Biochemist: The target is a CARD domain-containing protein from Teleostei, possibly just one domain of it: MSDISESIKDAVISVLPSVPEETLTLLVETILHQGVESKDDLQYIREQEIAEVIRPIQCRKLLNAWK

The starting nanobody, numbered sequentially along its chain, is: EVQLVESGGGLVQTGDSLRLSCAASGSVSISNLVAWFRQAPGKQRELVARVTGDDSPGYADFAKVRFTISRDTAKQTVYLQMSSLRPEDTAVYYCAVLVNRRLYWGQGTQVTVSS

The two are predicted to dock like this:
């Protein structure tokens, strides 16, 4: 597993600990596809980029935590 | 109710290509996110590729160069074109669709790549 992939997983789990593993994997890939290269890049993710994977409240929780 | 049926798997040799198909039926629209996963014996399922509702494809690192995901909404079918196959691509390949943020799975199709 890569450092950035694991860092993104940790950043998601710290906010959404109950997300199923396959959904988490899909979310992490979706985030990496946006060009995230460090944990600091998570602040630039927009809701529409992850909205198909998780519910709107979950999106807002993540984005608030990453700002 | 969601029903997904994969097809197109088989035994091939290193370097061959295969196109996997995933036919969706029932009330689900494949305009949502659709993904291919694979599972080799003794390993966890891993993402191969996904396509979002706005047709933005994404790939795992091992698939970026060799595989292409596509969707034909008129046929309710999603494809995975695999080229330059290697023995490590041997796995059961599953398609999945997100419905209300839950993944619904097909039965899987076996791909076996011999050296």
């Amino acid at each position: 597993m890569s450092d950035i992939s694991e860092s993104i997983k940790d950043a998601v789990i710290s906010v959404l600990p109950s997300v199923p593993e396959e959904t988490l994997t899909l979310l992490v890939e979706t985030i990496l596809h946006q060009g995230v290269e460090s944990k600091d890049d998570l602040q630039y993710i927009r809701e529409q980029e992850i909205a198909e994977v998780i519910r709107p409240i979950q999106c807002r929780k993540l984005l608030n935590a990453w700002k | 109710e969601v029903q997904l049926v994969e097809s197109g798997g088989g035994l091939v040799q290193t370097g061959d290509s295969l196109r996997l198909s995933c036919a969706a039926s029932g009330s689900v629209s494949i305009s949502n996110l659709v993904a291919w996963f694979r599972q080799a014996p003794g390993k966890q399922r891993e993402l191969v590729a996904r396509v979002t509702g706005d047709d933005s494809p994404g790939y795992a690192d091992f698939a970026k160069v060799r595989f292409t995901i596509s969707r034909d909404t008129a046929k309710q079918t999603v494809y995975l074109q695999m080229s330059s196959l290697r023995p490590e691509d041997t796995a059961v390949y599953y398609c999945a669709v997100l419905v209300n943020r839950r993944l619904y799975w097909g039965q899987g199709t076996q791909v076996t790549v011999s050296s």

Structural biologist: Every structure and outcome here is computed, with each mutation's effect inferred from a predicted interface rather than measured.

Biochemist: What does p.Gly53Pro do in the nanobody's CDR2?

Structural biologist: It ranks about the same, so the starting design remains the incumbent. Proline restricts a backbone that glycine leaves flexible, but neither version docks convincingly, leaving no contacts to compare.

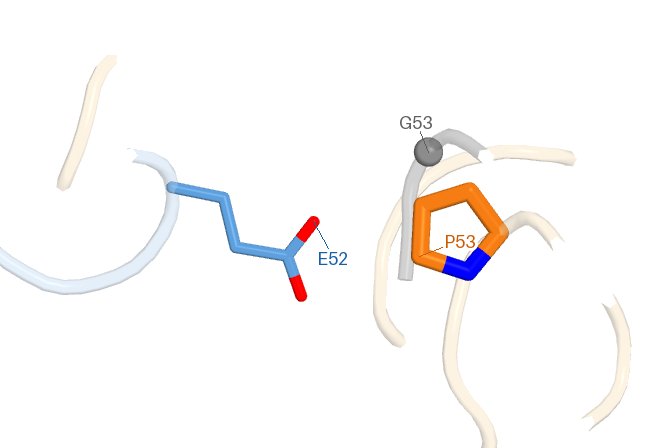
The p.Gly53Pro site with target Glu52; close-ups show old side chains in gray, new ones in orange and target residues in blue. Only one of the repeated predictions is pictured each time, with dashes for its possible hydrogen bonds; the description keeps to bonds found in a majority of the models.

Biochemist: And p.Ser56Ala with p.Pro57Ile, further along that loop?

Structural biologist: There is no predicted change, and neither is kept. Removing a hydroxyl and replacing proline with a branched hydrophobic residue still leaves the nanobody's placement uncertain.

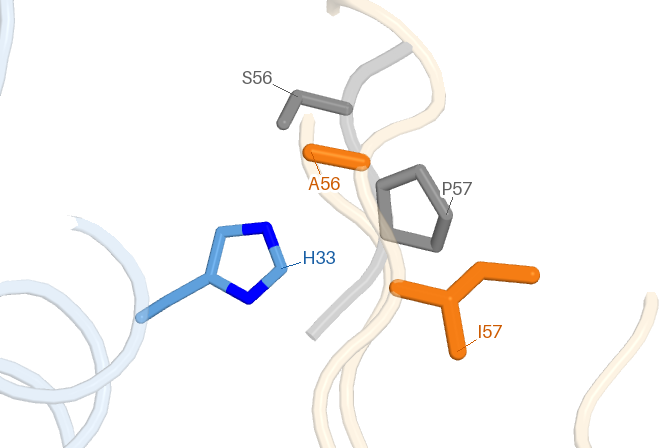
Mutations p.Ser56Ala and p.Pro57Ile with target His33.

Biochemist: What about p.Thr52Leu with p.Gly53Ser, also in CDR2?

Structural biologist: That is a predicted gain, and becomes the incumbent. A credible pose appears, with binder Leu52 grazing target Thr30, His33 and Glu52. Binder Ser53 hydrogen-bonds to that glutamate through both backbone and side chain. A hydroxyl suits a carboxylate, though the two mutations share the credit.

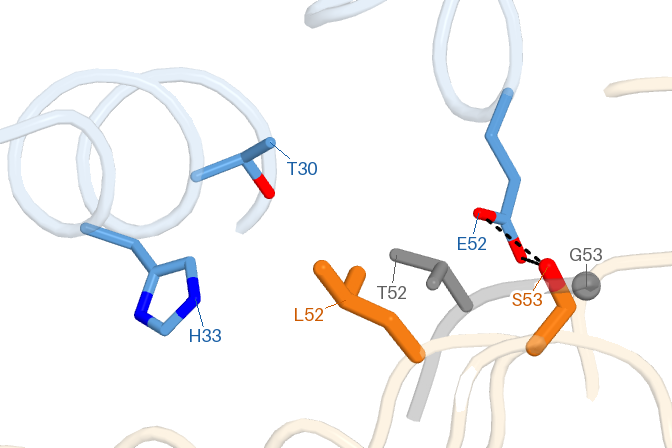
Mutations p.Thr52Leu and p.Gly53Ser with target Thr30, His33 and Glu52.

Biochemist: How does p.Val28Ile in CDR1 fare alongside p.Pro57Ala?

Structural biologist: It ranks level with the incumbent, which stays. Neither residue at binder position 28 keeps contact with the target. Ala57 makes a backbone hydrogen bond to target His33, which proline only brushed, and binder Arg50 settles against that histidine, without evident benefit.

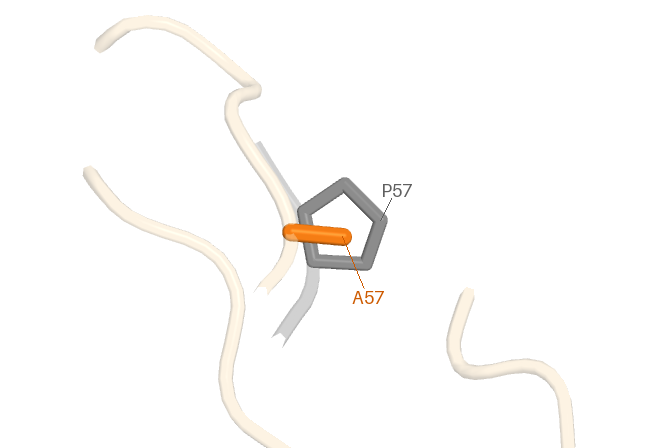
The p.Pro57Ala site, with no target residue close enough to draw.

Biochemist: Suppose we take p.Ala35Pro in CDR1 with p.Leu52Ile?

Structural biologist: That mutant is less likely to bind, by the model, and is dropped. Binder Ala35 lightly touched target Leu26, and Leu52 skimmed Thr30, His33 and Glu52; now there is no reliable pose. Proline may disturb the strand, or isoleucine's earlier branching may fit poorly.

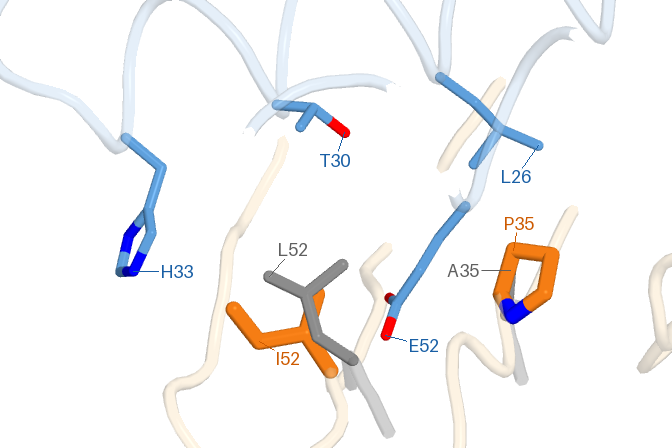
Mutations p.Ala35Pro and p.Leu52Ile with target Leu26, Thr30, His33 and Glu52.

Biochemist: What comes of p.Tyr59Ile in CDR2 and p.Leu98Ile in CDR3?

Structural biologist: The ranking holds steady, as does the incumbent. Binder position 59 still just reaches target Glu29. Ile98 keeps leucine's contact with target Val53 and adds Leu26, while Arg50 packs against Glu29. However, binder Leu33 loses its packing and backbone hydrogen bond with target Glu52, perhaps cancelling those additions.

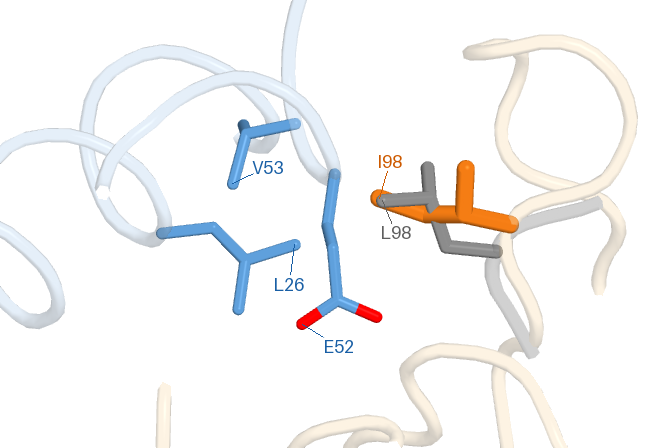
Mutation p.Leu98Ile with target Leu26, Glu52 and Val53.

Biochemist: And the CDR2 pair p.Arg50Thr and p.Tyr59Asn?

Structural biologist: Neither a gain nor a loss is predicted, so neither is adopted. Binder Arg50 lay against target Leu26 and formed a salt bridge with Glu29; neutral threonine merely packs against Glu29, which Asn59 grazes as tyrosine did. Binder Leu98 gains contact with target Glu52, while Leu33, Leu47 and Ser53 each lose an interaction. The contacts don't explain why this costs so little.

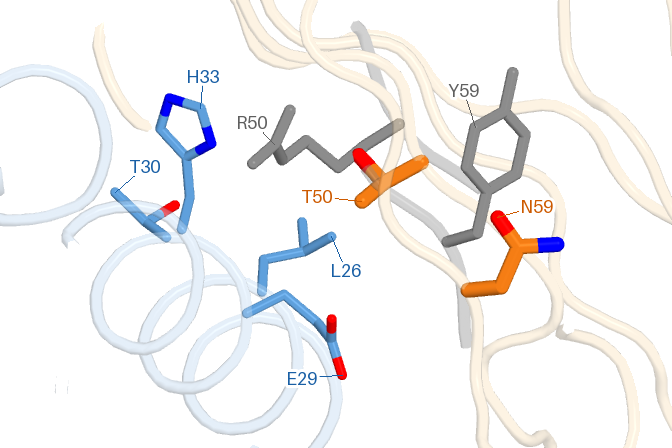
Mutations p.Arg50Thr and p.Tyr59Asn with target Leu26, Glu29, Thr30 and His33.

Biochemist: How about p.Gly58Ala with p.Tyr59Leu?

Structural biologist: They rank much like the incumbent and are set aside. Alanine's methyl turns binder position 58's glancing contact with target Glu29 into packing, while Leu59 stays as marginal as tyrosine. There seems to be room for a methyl, but no clear reward.

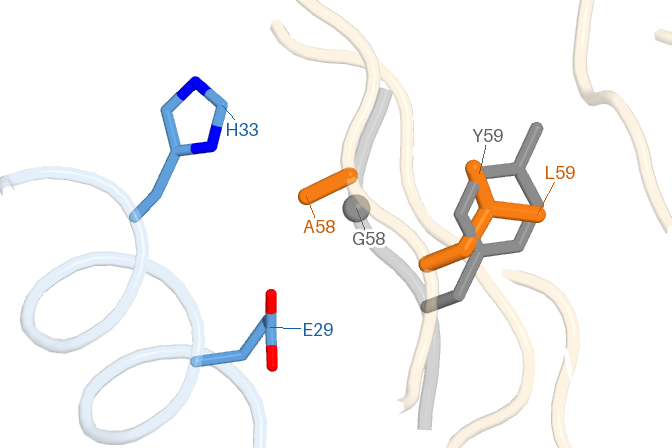
Mutations p.Gly58Ala and p.Tyr59Leu with target Glu29 and His33.

Biochemist: What happens with p.Asp54Ser alone, in CDR2?

Structural biologist: The mutant is predicted to bind more tightly and takes over as incumbent. Neither residue makes lasting contact with the target, although binder Arg50 now packs against target Glu29 besides pairing with its charge. Removing a negative charge may ease repulsion from this acidic surface, or serine may help shape the loop.

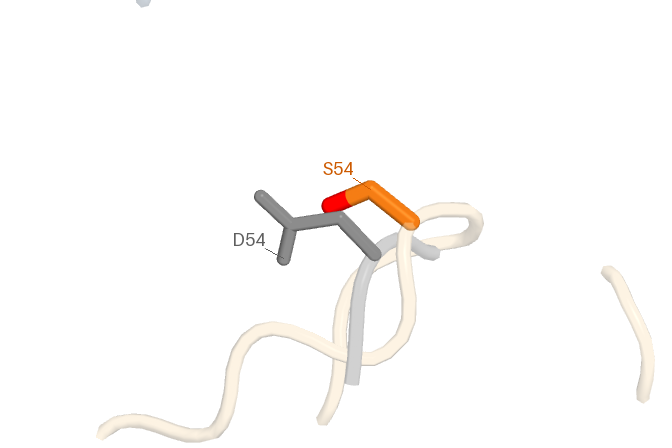
The p.Asp54Ser site, with no target residue near enough to show.

Biochemist: And p.Arg50Lys together with p.Gly58Lys?

Structural biologist: A large predicted loss, so both are discarded. Binder Arg50 had its salt bridge to target Glu29 and packing on Leu26 and Glu29, while Gly58 skimmed Glu29 and His33. With two lysines, the docking becomes uncertain. Positive charge alone seems insufficient: lysine lacks arginine's flat, multiply hydrogen-bonding tip, and may crowd position 58.

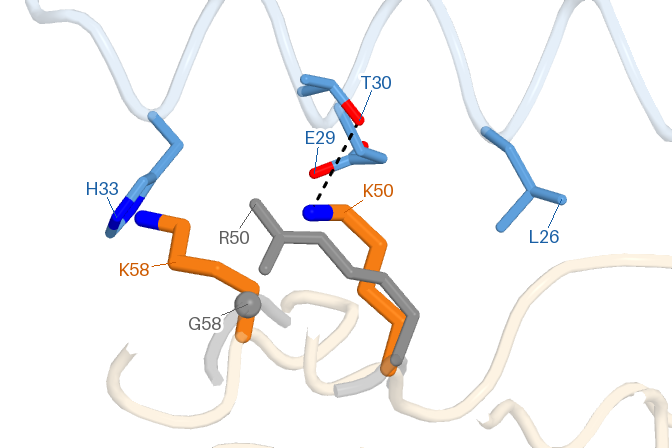
Mutations p.Arg50Lys and p.Gly58Lys with target Leu26, Glu29, Thr30 and His33.

Biochemist: What of p.Ile30Val in CDR1 with p.Arg101Tyr in CDR3?

Structural biologist: This mutant ranks far better and is the new incumbent. Binder position 30 has no steady contact either way. Arg101 hydrogen-bonded to the backbone of target Ala51 and Ile54 and packed against Ile54 and Arg55. Tyrosine gives up those bonds but covers Val53, Ile54 and Arg55. An uncharged ring plausibly suits that partly hydrophobic patch and avoids repelling Arg55, though the pairing prevents firm attribution.

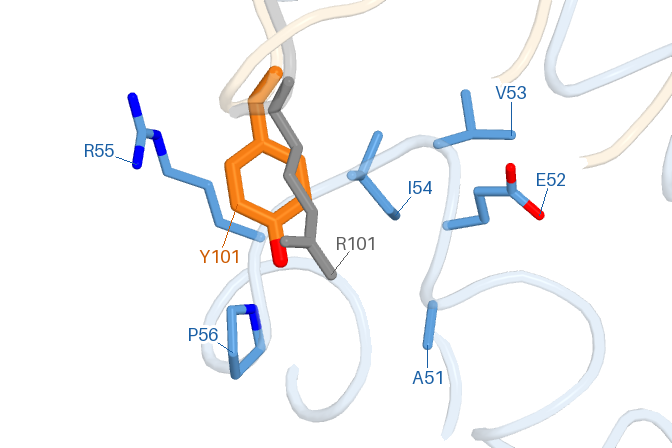
Mutation p.Arg101Tyr with target Ala51, Val53, Ile54 and Arg55.

Biochemist: Where do the reversions p.Leu52Thr and p.Tyr101Arg land?

Structural biologist: Far below the incumbent in the ranking, so it stays. Binder Leu52 packed against target Glu52, which the shorter threonine hardly reaches. Arg101 regains its bonds to the target backbone but loses packing on Arg55. Binder Leu98 picks up Glu52, while Arg50 loses its salt bridge to Glu29. Either reversion could be responsible.

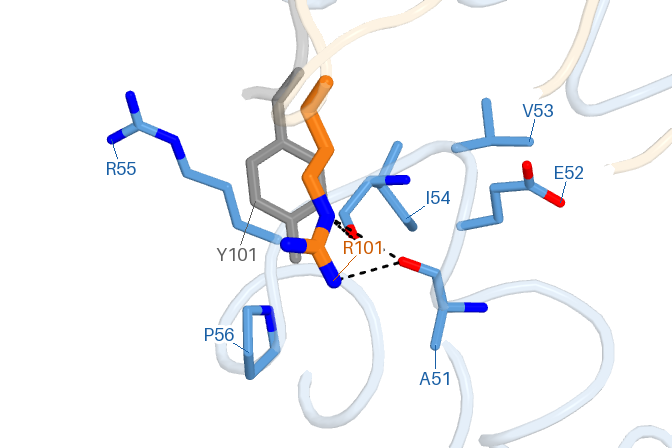
Mutations p.Leu52Thr and p.Tyr101Arg with target Glu52, Val53, Ile54 and Arg55.

Biochemist: Next, p.Asn32Tyr in CDR1 with p.Tyr59Thr?

Structural biologist: Binding is predicted to be weaker, and neither is retained. Binder position 32 only brushes target Glu52 with either side chain. In the incumbent, Tyr59 now makes a backbone hydrogen bond to target Glu29, which fades to a light touch with threonine. The ring may help position that backbone, though Tyr32 could also contribute to the loss.

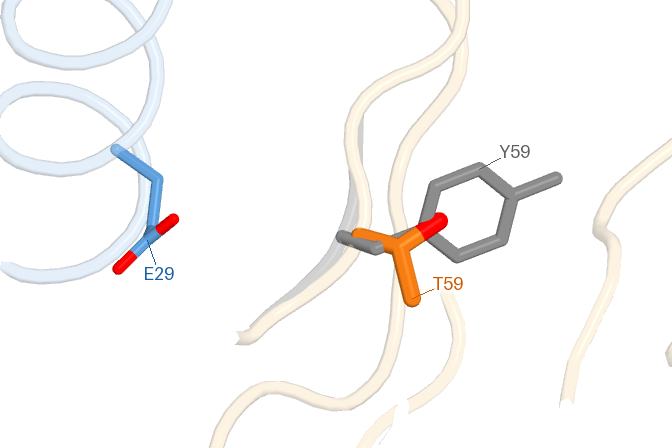
Mutation p.Tyr59Thr with target Glu29.

Biochemist: And p.Tyr59Asn with p.Tyr101Phe?

Structural biologist: The pair ranks worse and is left behind. Binder Phe101 covers target Val53, Ile54 and Arg55 as tyrosine did. Asn59 loses the backbone bond to Glu29, and Arg50 trades its salt bridge for a hydrogen bond to target Thr30. Position 59 tolerated substitutions when its contact was marginal, so it may matter only once that bond forms. The missing hydroxyl at 101 could matter too.

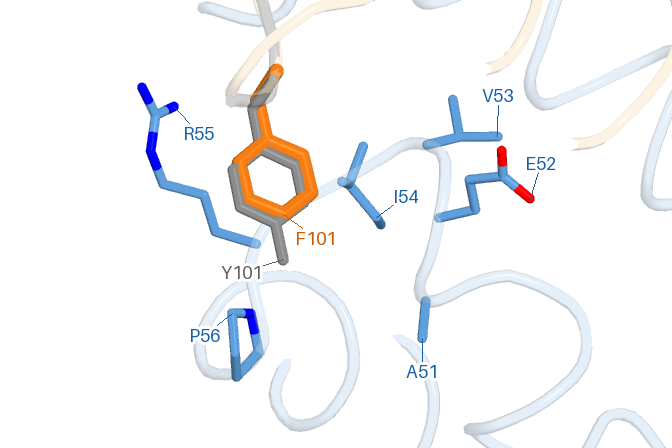
Mutation p.Tyr101Phe with target Val53, Ile54 and Arg55.

Biochemist: What do p.Val30Ile and p.Pro57Thr do?

Structural biologist: They leave the prediction essentially unchanged, and the incumbent stands. Binder position 30 remains out of steady contact, and Thr57 grazes target His33 as proline did. Since restoring Ile30 has no apparent cost here, Tyr101 probably drove the earlier large gain.

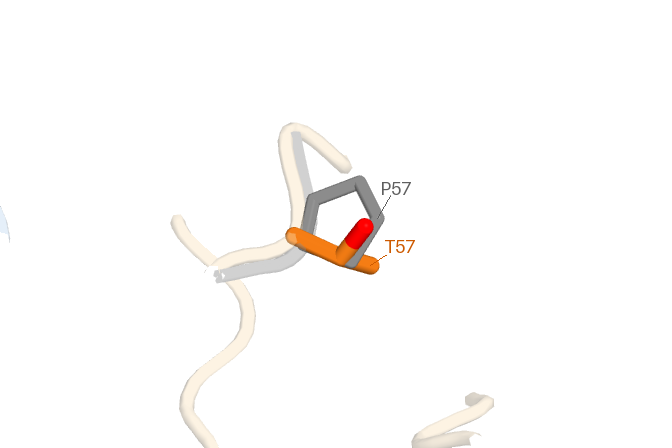
The p.Pro57Thr site, with no target residue within drawing range.

Biochemist: How about p.Asn100Ser with p.Tyr101Arg, both in CDR3?

Structural biologist: By the model, that mutant is much less likely to bind, and it is rejected. Binder Ser100 loses asparagine's faint contact with target Arg55. Arg101 again bonds to the backbone of Ala51 and Ile54, but leaves Val53. Both mutants restoring arginine fall steeply, suggesting those bonds cannot replace aromatic packing.

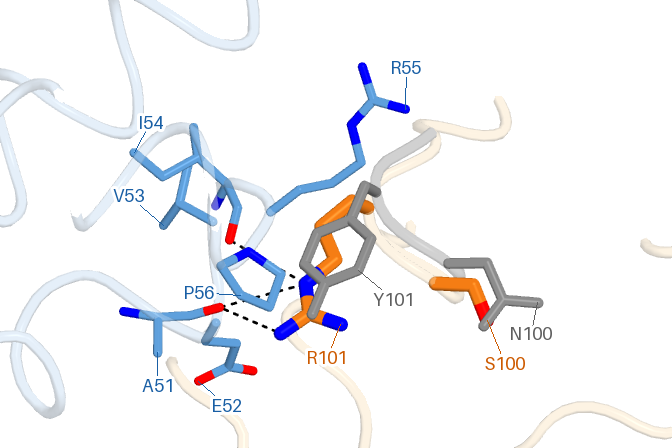
Mutations p.Asn100Ser and p.Tyr101Arg with target Ala51, Val53, Ile54 and Arg55.

Biochemist: And p.Gly58His by itself?

Structural biologist: It is predicted to bind far more weakly, so the incumbent remains. Where glycine skimmed target Glu29 and His33, histidine packs against both and hydrogen-bonds to Glu29. But binder Arg50 loses its salt bridge, and framework Leu47 lifts off target Thr25 and Leu26. Bulk here seems to displace more valuable contacts, consistent with alanine being tolerated and the lysine pair faring badly.

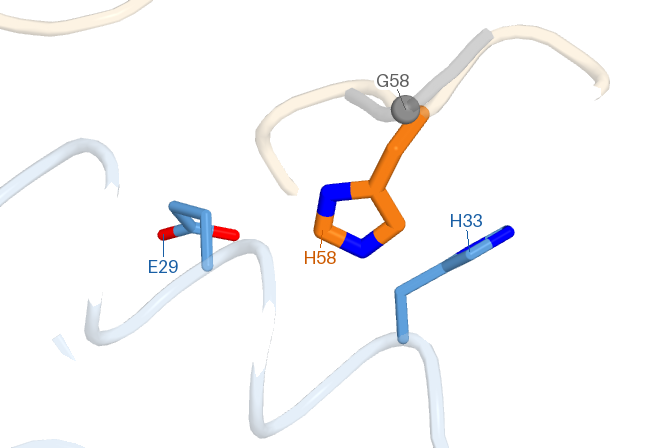
Mutation p.Gly58His with target Glu29 and His33.

Biochemist: Which design ranks best overall?

Structural biologist: The one carrying p.Ile30Val, p.Thr52Leu, p.Gly53Ser, p.Asp54Ser and p.Arg101Tyr. It ranks far above the start, with a confidently predicted interface: EVQLVESGGGLVQTGDSLRLSCAASGSVSVSNLVAWFRQAPGKQRELVARVLSSDSPGYADFAKVRFTISRDTAKQTVYLQMSSLRPEDTAVYYCAVLVNYRLYWGQGTQVTVSS

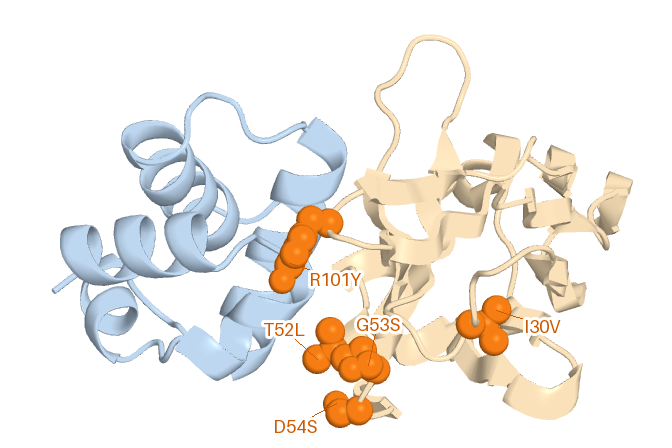
The whole final complex, with the target pale blue, the binder pale orange and side chains differing from the start as orange spheres.

Biochemist: What does this target want from a binder?

Structural biologist: The predictions favor an aromatic residue, preferably tyrosine, at binder position 101 over target Val53, Ile54 and Arg55, with Leu98 also against Val53. Target Glu52 takes packing from binder Leu33 and Leu52, and hydrogen bonds from Ser53 and the Leu33 backbone. Target Glu29 takes a salt bridge from Arg50, dispensable in an earlier design, and a backbone bond from Tyr59.

Hydrophobic side chains complete the modelled interface: binder Leu47 lies on target Thr25, Leu26 and Glu29, Leu33 also meets Leu26, and Phe37, Leu103 and Trp105 pack against Glu22, although of these positions none was varied.

The predictions also favor neutral serine over aspartate at binder position 54 and a very small residue at 58. They argue against arginine at 101, against replacing Tyr59 once its bond forms, and against bulk at 58, even when it adds contacts of its own.